The target was a MerR family transcriptional regulator from Lactococcus, possibly a single domain of it, with the sequence: MKELKMPTIQEVSRKFKVSSSSIRFYERKGFLSIPRDKNGNRIFDEESLTRLELVLHYRTAGVSLEDIHEIFKNYMNHQVSVQLLKKTAQDLDNKIAELEKTRVFLADKIIFHEQLAQKEKG

The starting binder was a 116-residue nanobody, numbered here sequentially rather than by an antibody scheme: QVQLVESGGGLVRTGGSLRLSCAASGSLSFGYELKWYRQAPGLQREWIATIAWGDGIKYASSVEGRFTGSRENEETVYLYLNNLEPEDTAVYYCEVADLLRSRSYWGQGTQVTVSS

Predicted starting complex, target first:
């Protein structure tokens, strides 16, 4: 069998656009279980890369580390995942509502300054 | 994309046993959940078992104690059907849920026929 060259942690870091220190952090916290060869080198097999990618997807969506732990711990119970992901979705909706308010404020400010500029012309 | 092929169906007498298999075109490791369903003529598809990555297995109450799921390797999963009854006659399907991509893939099914 031809030996498949496993990516280094630096190569994985570049591929997933995440720091090597974050990868090590996720490993230390138990989110990743990365096998080691006889020399102690990390073997980033398909499972390890899939697990990392899933953690990163949840983190980007705003799921807390604690909630990711609960999702992974309760992987057979999809209602737990639904409950925890709905919590994050509600937090996201609240943030969107706040950004909508900010957008309205900016629009009003732009209009006001446009009016002042127009008055100075004439 | 994962392609799935069920096999192992056939004709068996009441009280008999069969072993179904679901073979995937790729590795079914972390992030995948394999489920077995069956559909009898004229009925809705019925969930019967789930085999998850970490060797977790759940069964529907209708088959618990008679059916046993197991993982052969990263590409193949078995469902052992014991103490079969005519009501178990159905086409048996496997589904793989890809939790990373939020997609499901289905096989074409294998027929199980239980005669009296």
């Amino acid at each position: 069998m031809k030996e498949l060259k496993m990516p280094t942690i630096q190569e994985v870091s570049r591929k997933f656009k995440v720091s090597s220190s974050s990868i090590r952090f996720y490993e230390r916290k138990g989110f990743l279980s990365i096998p080691r060869d006889k020399n102690g080198n990390r073997i980033f097999d398909e499972e390890s890369l899939t697990r990392l990618e899933l953690v990163l997807h949840y983190r980007t969506a705003g799921v807390s580390l604690e909630d990711i732990h609960e999702i992974f711990k309760n992987y057979m119970n999809h209602q737990v995942s639904v409950q925890l992901l709905k919590k994050t979705a509600q937090d996201l909706d609240n943030k969107i509502a706040e950004l909508e308010k900010t957008r309205v404020f900016l629009a009003d400010k732009i209009i006001f300054h446009e009016q002042l500029a127009q008055k100075e012309k004439g | 994309q994962v392609q799935l092929v069920e096999s192992g169906g056939g004709l068996v007498r009441t009280g008999g046993s069969l072993r179904l298999s679901c073979a995937a075109s790729g590795s079914l490791s972390f992030g995948y959940e394999l489920k077995w369903y069956r559909q009898a003529p004229g009925l809705q598809r019925e969930w019967i078992a789930t085999i998850a990555w970490g060797d977790g297995i759940k069964y529907a109450s209708s088959v618990e104690g008679r059916f046993t799921g197991s993982r052969e390797n990263e590409e193949t999963v078995y469902l052992y059907l014991n103490n079969l009854e005519p009501e178990d006659t159905a086409v048996y399907y496997c589904e793989v849920a890809d939790l990373l991509r939020s997609r499901s893939y289905w096989g074409q099914g294998t027929q199980v026929t239980v005669s009296s």

The site combined a helical surface with a loop carrying target Tyr75 and Met76. On the helical side, binder Phe30 (CDR1) lay against target Glu47, Arg51, Leu54 and Phe72, binder Trp53 (CDR2) against target Glu47 and Arg51, and binder Leu100 (CDR3) against target Glu53 and Leu54. Much of CDR2 faced the loop, while binder Glu33 (CDR1) hydrogen-bonded to target His78. All structures and binding effects described here were computed, and none was measured. Mutations always refer to the binder.

In the first candidate, p.Glu33Asn/p.Ala52Val, the predicted interaction with the target was greatly weakened. Glu33 had hydrogen-bonded to target His78, and Ala52 in CDR2 had rested against target Tyr75 and Met76. The shorter asparagine may have fallen short of the histidine, or the branched valine may have crowded the loop, but no reliable binding geometry emerged to distinguish these explanations. The starting design remained the running best.

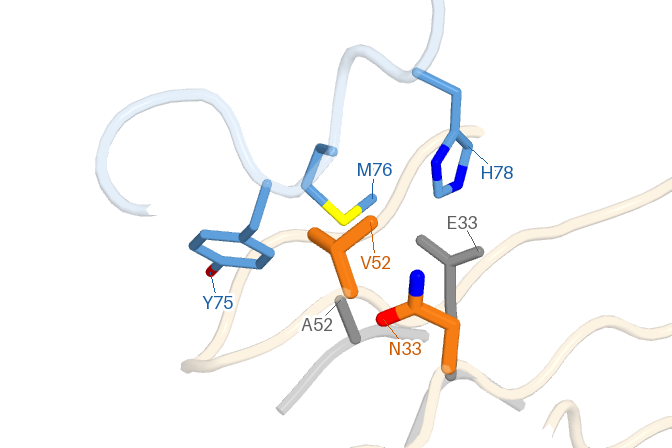
p.Glu33Asn/p.Ala52Val laid onto the earlier pose near target Tyr75, Met76 and His78, with old side chains gray, new ones orange and target residues blue. Dashes in these pictures mark polar contacts in a single prediction; the text counts only contacts that most of the models share.

For p.Ser27Thr/p.Gly54Ala/p.Leu100Phe, the result was that predicted binding deteriorated. Ser27 in CDR1 and Gly54 in CDR2 had only grazed target Glu46 and Tyr75, respectively, whereas Leu100 had packed against target Glu53 and Leu54. A rigid aromatic ring may have fitted that helical surface less well than leucine, although the candidate could not be placed with confidence.

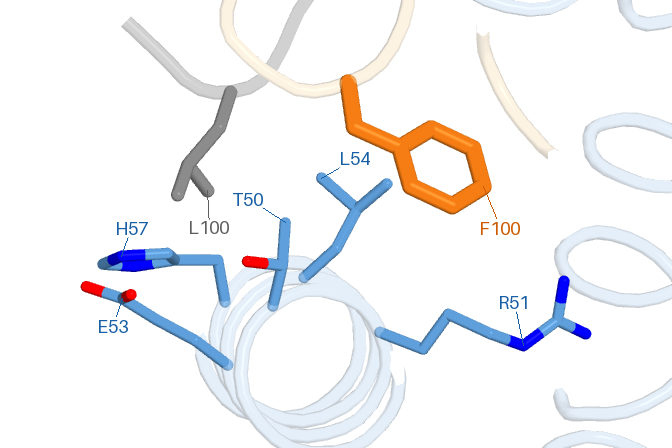
p.Leu100Phe beside target Thr50, Arg51, Glu53, Leu54 and His57.

According to the model, p.Ser27Asp/p.Phe30Leu probably lowered affinity. The first mutation introduced a negative charge near target Glu46, which could have been repulsive. The second replaced the ring that had spanned target Glu47, Arg51, Leu54 and Phe72 with a smaller aliphatic group. Without a dependable pose, the loss could be assigned to neither.

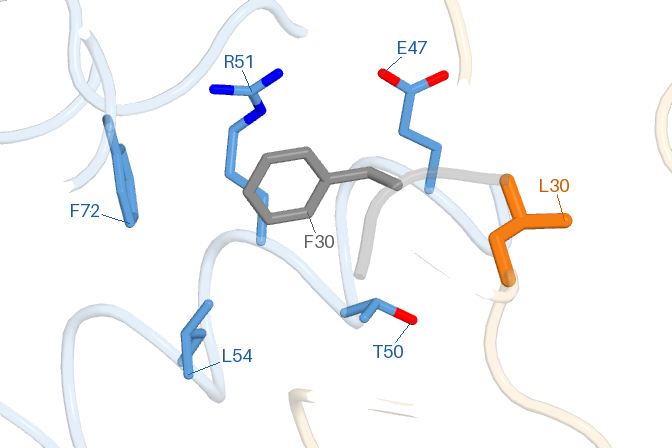
p.Phe30Leu laid onto the earlier pose, with target Glu47, Thr50, Arg51, Leu54 and Phe72.

On assessment, p.Glu33Trp/p.Lys35Leu/p.Ala52Ile seemed to hurt predicted binding severely. Glu33 had bonded to target His78 and Lys35 had lightly touched it, so both charged residues facing the histidine became hydrophobic at once. Isoleucine also added bulk where Ala52 had met target Tyr75 and Met76. Crowding was a plausible cause, but the complex was too uncertain to show it.

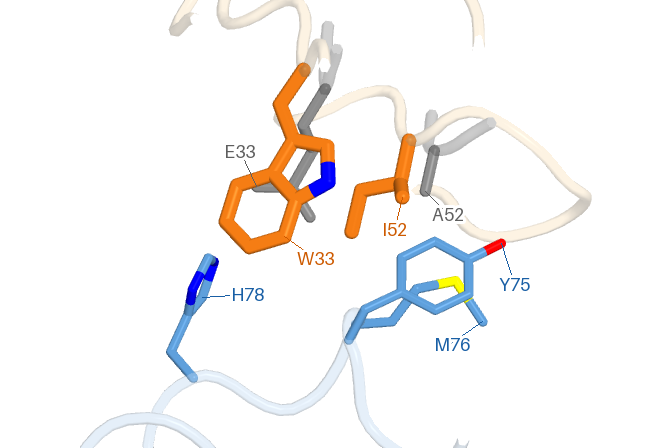
p.Glu33Trp/p.Ala52Ile near target Tyr75, Met76 and His78.

In the p.Glu33Ile/p.Leu100Thr variant, the modelled interaction was much weaker. Isoleucine could not reproduce the hydrogen bond from Glu33 to target His78, and threonine offered less reach and less nonpolar surface than Leu100 had presented to target Glu53 and Leu54. Two separate parts of the interface were thus altered together, and no convincing arrangement was found.

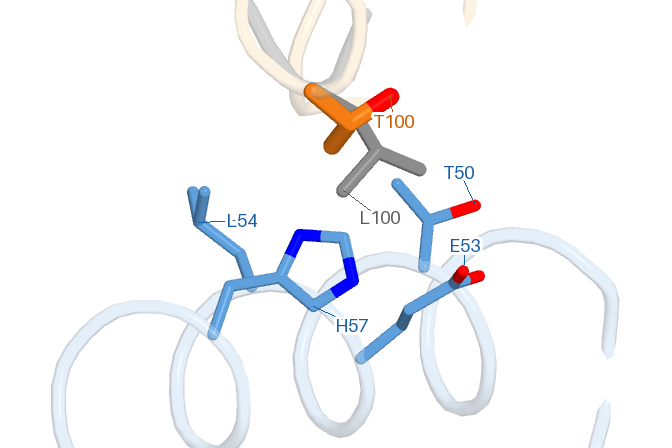
p.Leu100Thr laid onto the earlier pose, with target Thr50, Glu53, Leu54 and His57.

The outcome for p.Ala52Tyr/p.Asp55Val was a steep decline in predicted binding. Asp55 in CDR2 had made only marginal contact with target Tyr75, while the methyl group of Ala52 had sat directly against target Tyr75 and Met76. The new pose was unresolved, but every enlargement of Ala52 so far had accompanied a loss, suggesting limited room there.

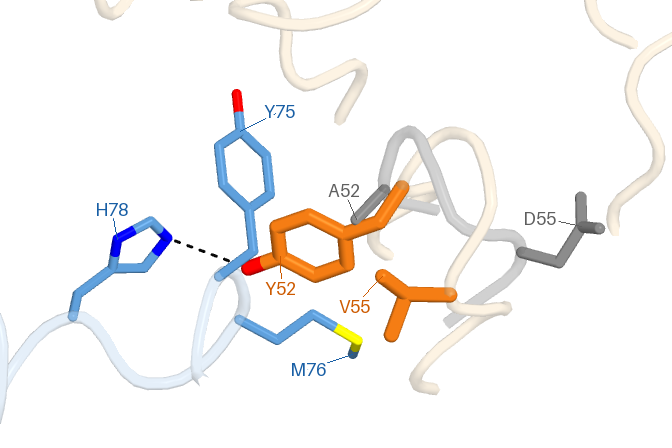
p.Ala52Tyr/p.Asp55Val near target Tyr75, Met76 and His78.

By the model's estimate, p.Phe30Ala/p.Leu99Ile probably left affinity about unchanged. Of the four target residues that Phe30 had contacted, alanine retained only Glu47. In CDR3, Leu99 had made no stable contact, whereas isoleucine brushed target Leu54 and His78. The ring at position 30 therefore appeared dispensable in this combination, though the faint new contacts did not clearly explain why. The running best was not replaced.

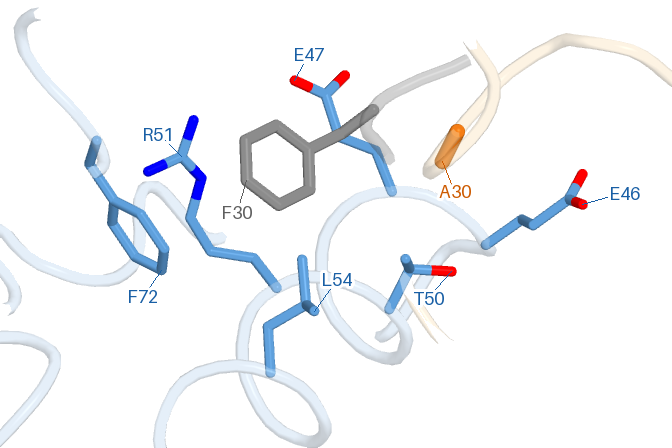
p.Phe30Ala with target Glu46, Glu47, Thr50, Arg51, Leu54 and Phe72.

Evaluation of p.Ser27Gly/p.Leu99Gly suggested considerable harm to predicted binding. Ser27 had scarcely reached target Glu46 and Leu99 had no persistent partner, so lost contacts did not account for the result. Glycine increases backbone freedom, and the mutations may have loosened CDR1 or CDR3, which would be consistent with the absence of a well-defined pose.

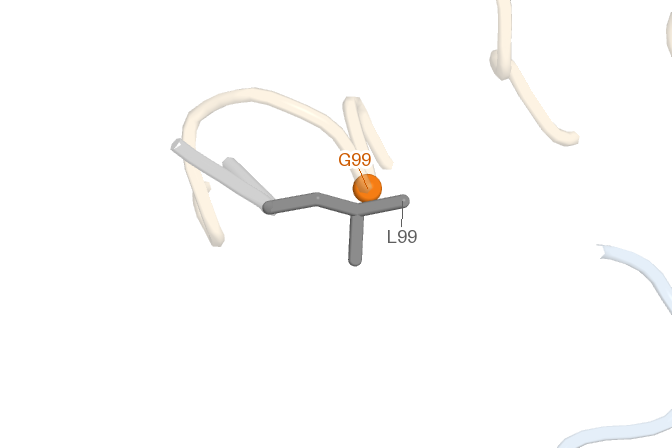
p.Leu99Gly, with no target residue close enough to be drawn.

In the p.Ala52Ile/p.Lys58Trp variant, the computed interaction was sharply weakened. Lys58 in CDR2 had lain along target Met76 and hydrogen-bonded to its backbone, a geometry that tryptophan was unlikely to copy. Isoleucine again enlarged position 52 beside target Tyr75 and Met76. Either change could have obstructed the approach to the loop, and the binder's placement was left uncertain.

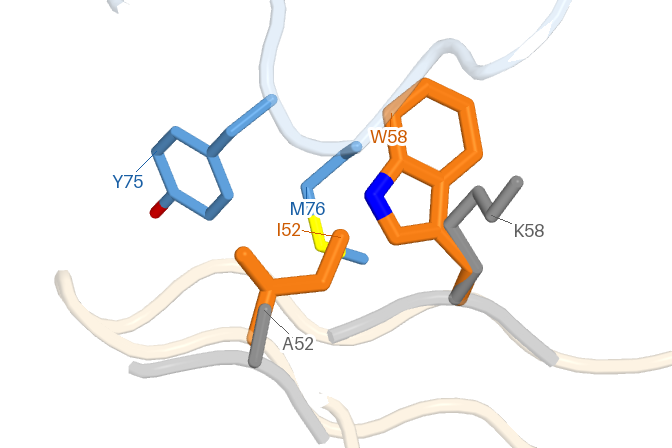
p.Ala52Ile/p.Lys58Trp laid onto the earlier pose, with target Tyr75 and Met76.

With p.Gly56Val/p.Ile57Leu, the finding was poorer predicted binding. The backbone of Gly56 had hydrogen-bonded to target Tyr75, and Ile57 had just reached target Met76. Valine, which branches next to the backbone, might have distorted this stretch of CDR2, although no trustworthy pose was available to confirm it.

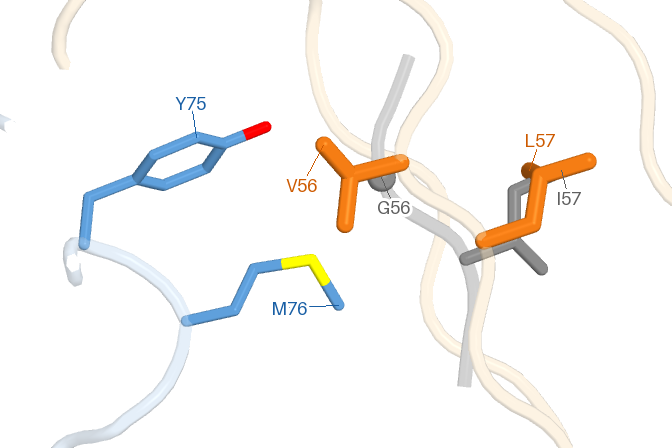
p.Gly56Val/p.Ile57Leu beside target Tyr75 and Met76.

The model indicated that p.Phe30Leu/p.Gly54Ala/p.Leu100Ile probably reduced affinity substantially. Phe30 and Leu100 had both packed on target Leu54, so that patch faced two reshaped side chains, while alanine added a methyl group near target Tyr75. The candidate yielded no credible complex, showing that chemically conservative mutations were not necessarily harmless in combination.

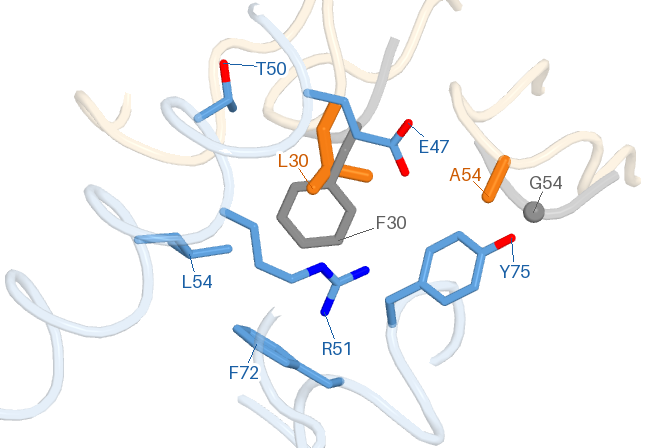
p.Phe30Leu/p.Gly54Ala with target Glu47, Thr50, Arg51, Leu54, Phe72 and Tyr75.

When examined, p.Ser29Arg/p.Phe30Leu/p.Trp53Phe appeared to impair predicted binding. All three positions had bordered target Glu47: Ser29 touched it lightly, Phe30 packed on it, and Trp53 both packed on it and hydrogen-bonded to it. Phenylalanine lacked the indole donor of tryptophan. Arginine could in principle have paired with the glutamate, but no settled pose supported such a salt bridge.

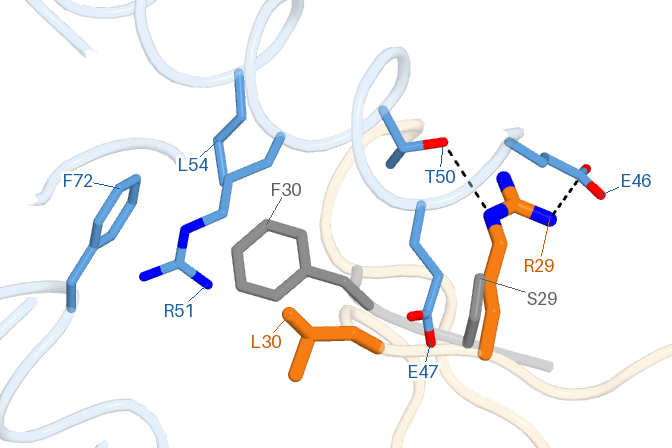
p.Ser29Arg/p.Phe30Leu with target Glu46, Glu47, Thr50, Arg51, Leu54 and Phe72.

In the p.Lys35Tyr/p.Ala52Val/p.Gly56Gln variant, the predicted interaction was weakened. Tyrosine replaced a flexible lysine at the edge of target His78, and glutamine replaced the glycine whose backbone had bonded to target Tyr75. The new contacts could not be determined, but the result again fitted a shortage of space between binder position 52 and the target loop.

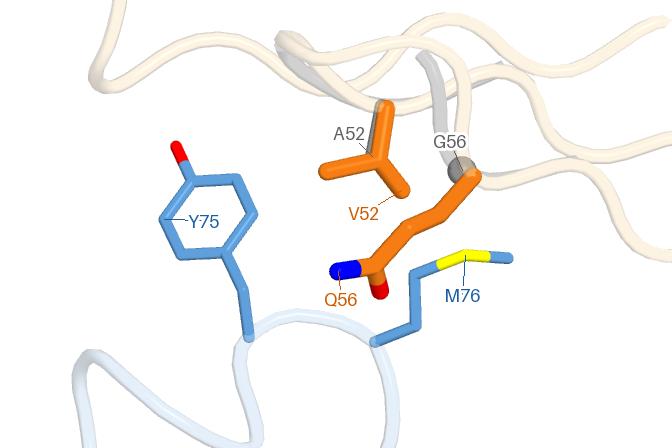
p.Ala52Val/p.Gly56Gln beside target Tyr75 and Met76.

For p.Phe30Val/p.Leu99Gly, the conclusion was that modelled binding deteriorated markedly, and no pose was secure. Valine shortened the side chain that had covered target Glu47, Arg51, Leu54 and Phe72. Since alanine had been tolerated there alongside Ile99, lost size alone was an unlikely explanation. Suspicion fell instead on Gly99, which had now accompanied two large losses without being tested alone.

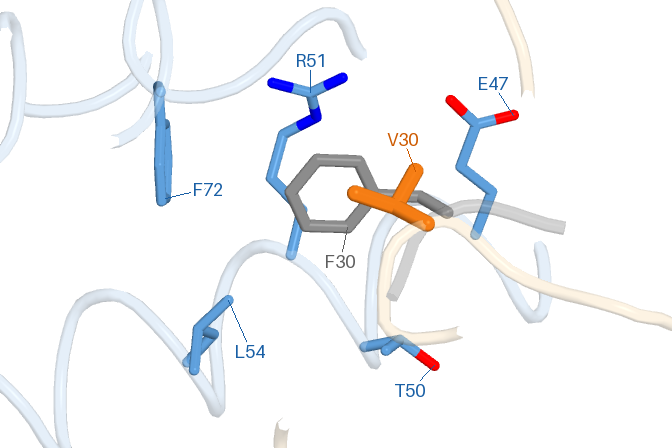
p.Phe30Val laid onto the earlier pose, with target Glu47, Thr50, Arg51, Leu54 and Phe72.

According to the model, p.Gly54Asp/p.Leu99Trp probably raised affinity. Where Leu99 had lacked a stable contact, tryptophan reached target Leu54, Ile71, Phe72, Tyr75 and His78, a largely hydrophobic and aromatic surface well suited to a broad indole ring. Asp54 turned the glancing contact of glycine with target Tyr75 into packing and a hydrogen bond. Together these gains apparently outweighed the loss of the bond between binder Lys58 and the backbone of target Met76. Both mutations were carried forward in the new running best.

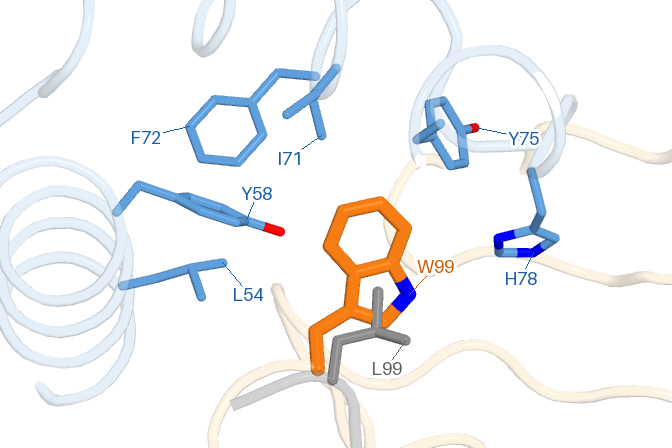
p.Leu99Trp with target Leu54, Tyr58, Ile71, Phe72, Tyr75 and His78.

Applied to that design, p.Tyr32Lys/p.Glu33Phe seemed to help predicted binding. Position 32 in CDR1 made no lasting contact before or after. Phe33 exchanged the hydrogen bond to target His78 for packing against target Tyr75, Met76 and His78, all side chains that pair well with an aromatic ring.

The surrounding interface also shifted. Binder Trp99 gained a hydrogen bond to target Tyr58, and binder Phe30 and Leu100 both reached target Thr50. In exchange, Phe30 left target Phe72, Trp99 left target His78, and Leu100 left target His57. The candidate became the running best with both mutations.

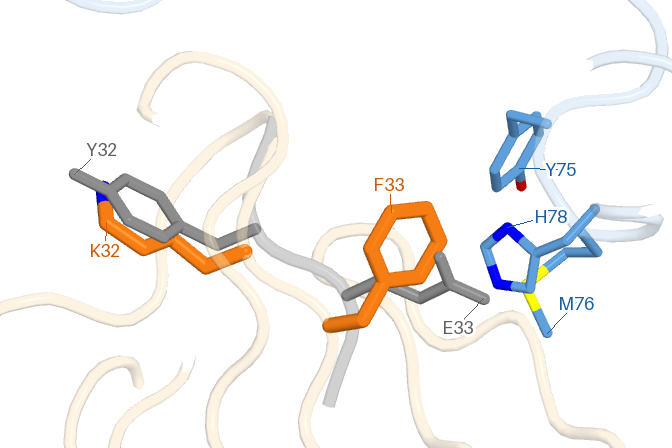
p.Tyr32Lys/p.Glu33Phe near target Tyr75, Met76 and His78.

In the p.Phe33Val/p.Asp54Tyr variant, the computed interaction was drastically weakened. Valine was probably too short to span target Tyr75, Met76 and His78 as Phe33 had, and tyrosine put a bulky ring in place of the compact carboxylate bonded to target Tyr75. Both changes bore on the same target loop, and the binder no longer adopted a reliable position.

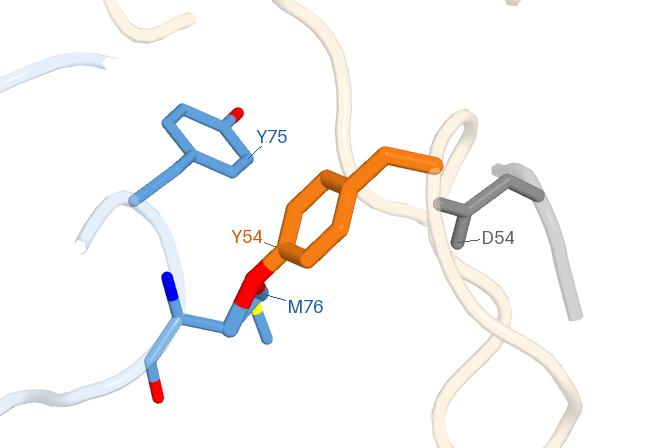
p.Asp54Tyr beside target Tyr75 and Met76.

The result for p.Ser29Gly/p.Phe33Glu/p.Ile57Val was a decline in predicted binding. Gly29 gave up a slight contact with target Glu46, and Val57 grazed target Met76 much as isoleucine had. Glu33 restored the hydrogen bond to target His78 at the expense of the aromatic packing. Binder Trp99 returned to target His78 but lost its bond to target Tyr58, and binder Leu100 withdrew from target Thr50. This partial reversal, with Lys32 still present, pointed to Phe33 as the likelier source of the earlier gain, without isolating it.

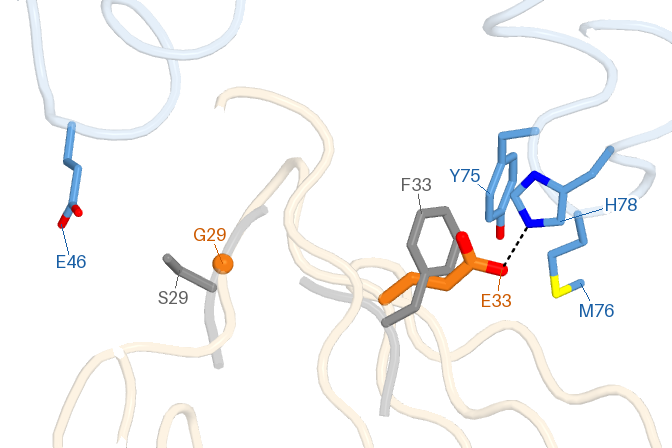
p.Ser29Gly/p.Phe33Glu with target Glu46, Tyr75, Met76 and His78.

By the model's estimate, p.Asp55Gly/p.Gly56Lys/p.Ile57Thr probably increased affinity. In the running best, Gly56 had only skimmed target Met76, whereas lysine packed against it, presumably through its long aliphatic stem. Position 55 had no regular contact in either form, and Thr57 kept a light touch on target Met76. The new glycine may have given CDR2 the flexibility to accommodate a side chain at position 56, though this was not tested separately. All three mutations were retained.

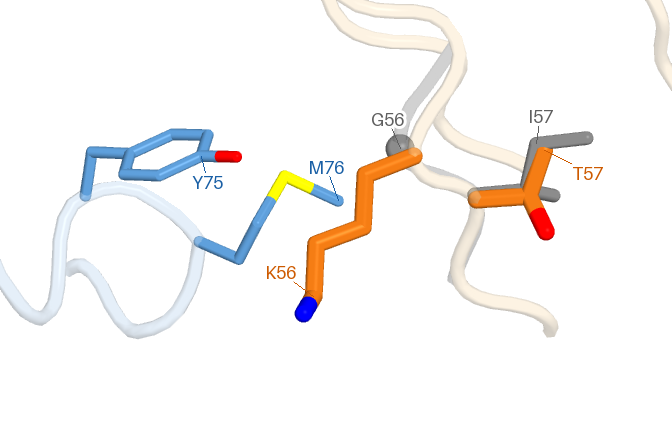
p.Gly56Lys/p.Ile57Thr beside target Tyr75 and Met76.

This last candidate was the best overall, with a confidently modelled interface and predicted binding far better than that of the starting design. It carried p.Tyr32Lys/p.Glu33Phe/p.Gly54Asp/p.Asp55Gly/p.Gly56Lys/p.Ile57Thr/p.Leu99Trp, giving the sequence: QVQLVESGGGLVRTGGSLRLSCAASGSLSFGKFLKWYRQAPGLQREWIATIAWDGKTKYASSVEGRFTGSRENEETVYLYLNNLEPEDTAVYYCEVADWLRSRSYWGQGTQVTVSS

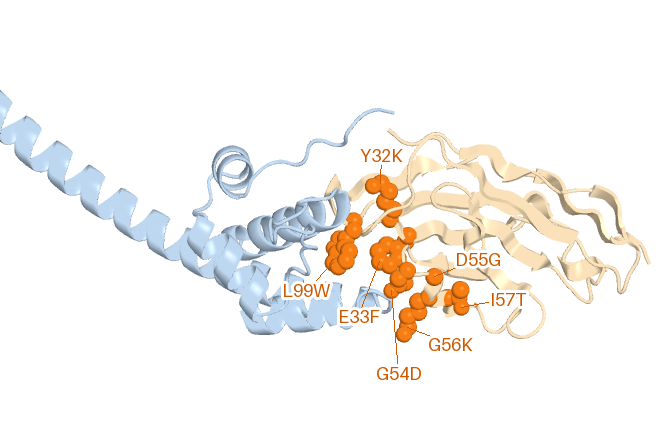
The whole final complex, with the target pale blue, the binder pale orange and side chains that differ from the start shown as orange spheres.

Taken together, the predictions favored broad packing on the target's hydrophobic and aromatic residues, supported by a few hydrogen bonds. On the helical side, they favored tryptophan at binder position 99, covering target Leu54, Ile71, Phe72 and Tyr75 and bonding to target Tyr58, together with leucine at position 100 against target Thr50, Glu53 and Leu54. Binder Phe30 extended this patch, although it appeared replaceable in one combination. At the target loop, they favored phenylalanine at position 33 across Tyr75, Met76 and His78, a compact hydrogen-bond acceptor such as aspartate at position 54 for Tyr75, and lysine at position 56, next to Gly55, along Met76. Binder Trp53 and Thr50 added packing on target Tyr75 and Met76, respectively, while binder Ser29 and Lys35 hydrogen-bonded to target Glu46 and His78.

The predictions disfavored anything larger than alanine at binder position 52, glycine at 99, short branched side chains at 33, tyrosine at 54, and each replacement tried for Leu100. Because every candidate combined several mutations, these preferences remained inferences from recurring patterns and modelled contacts.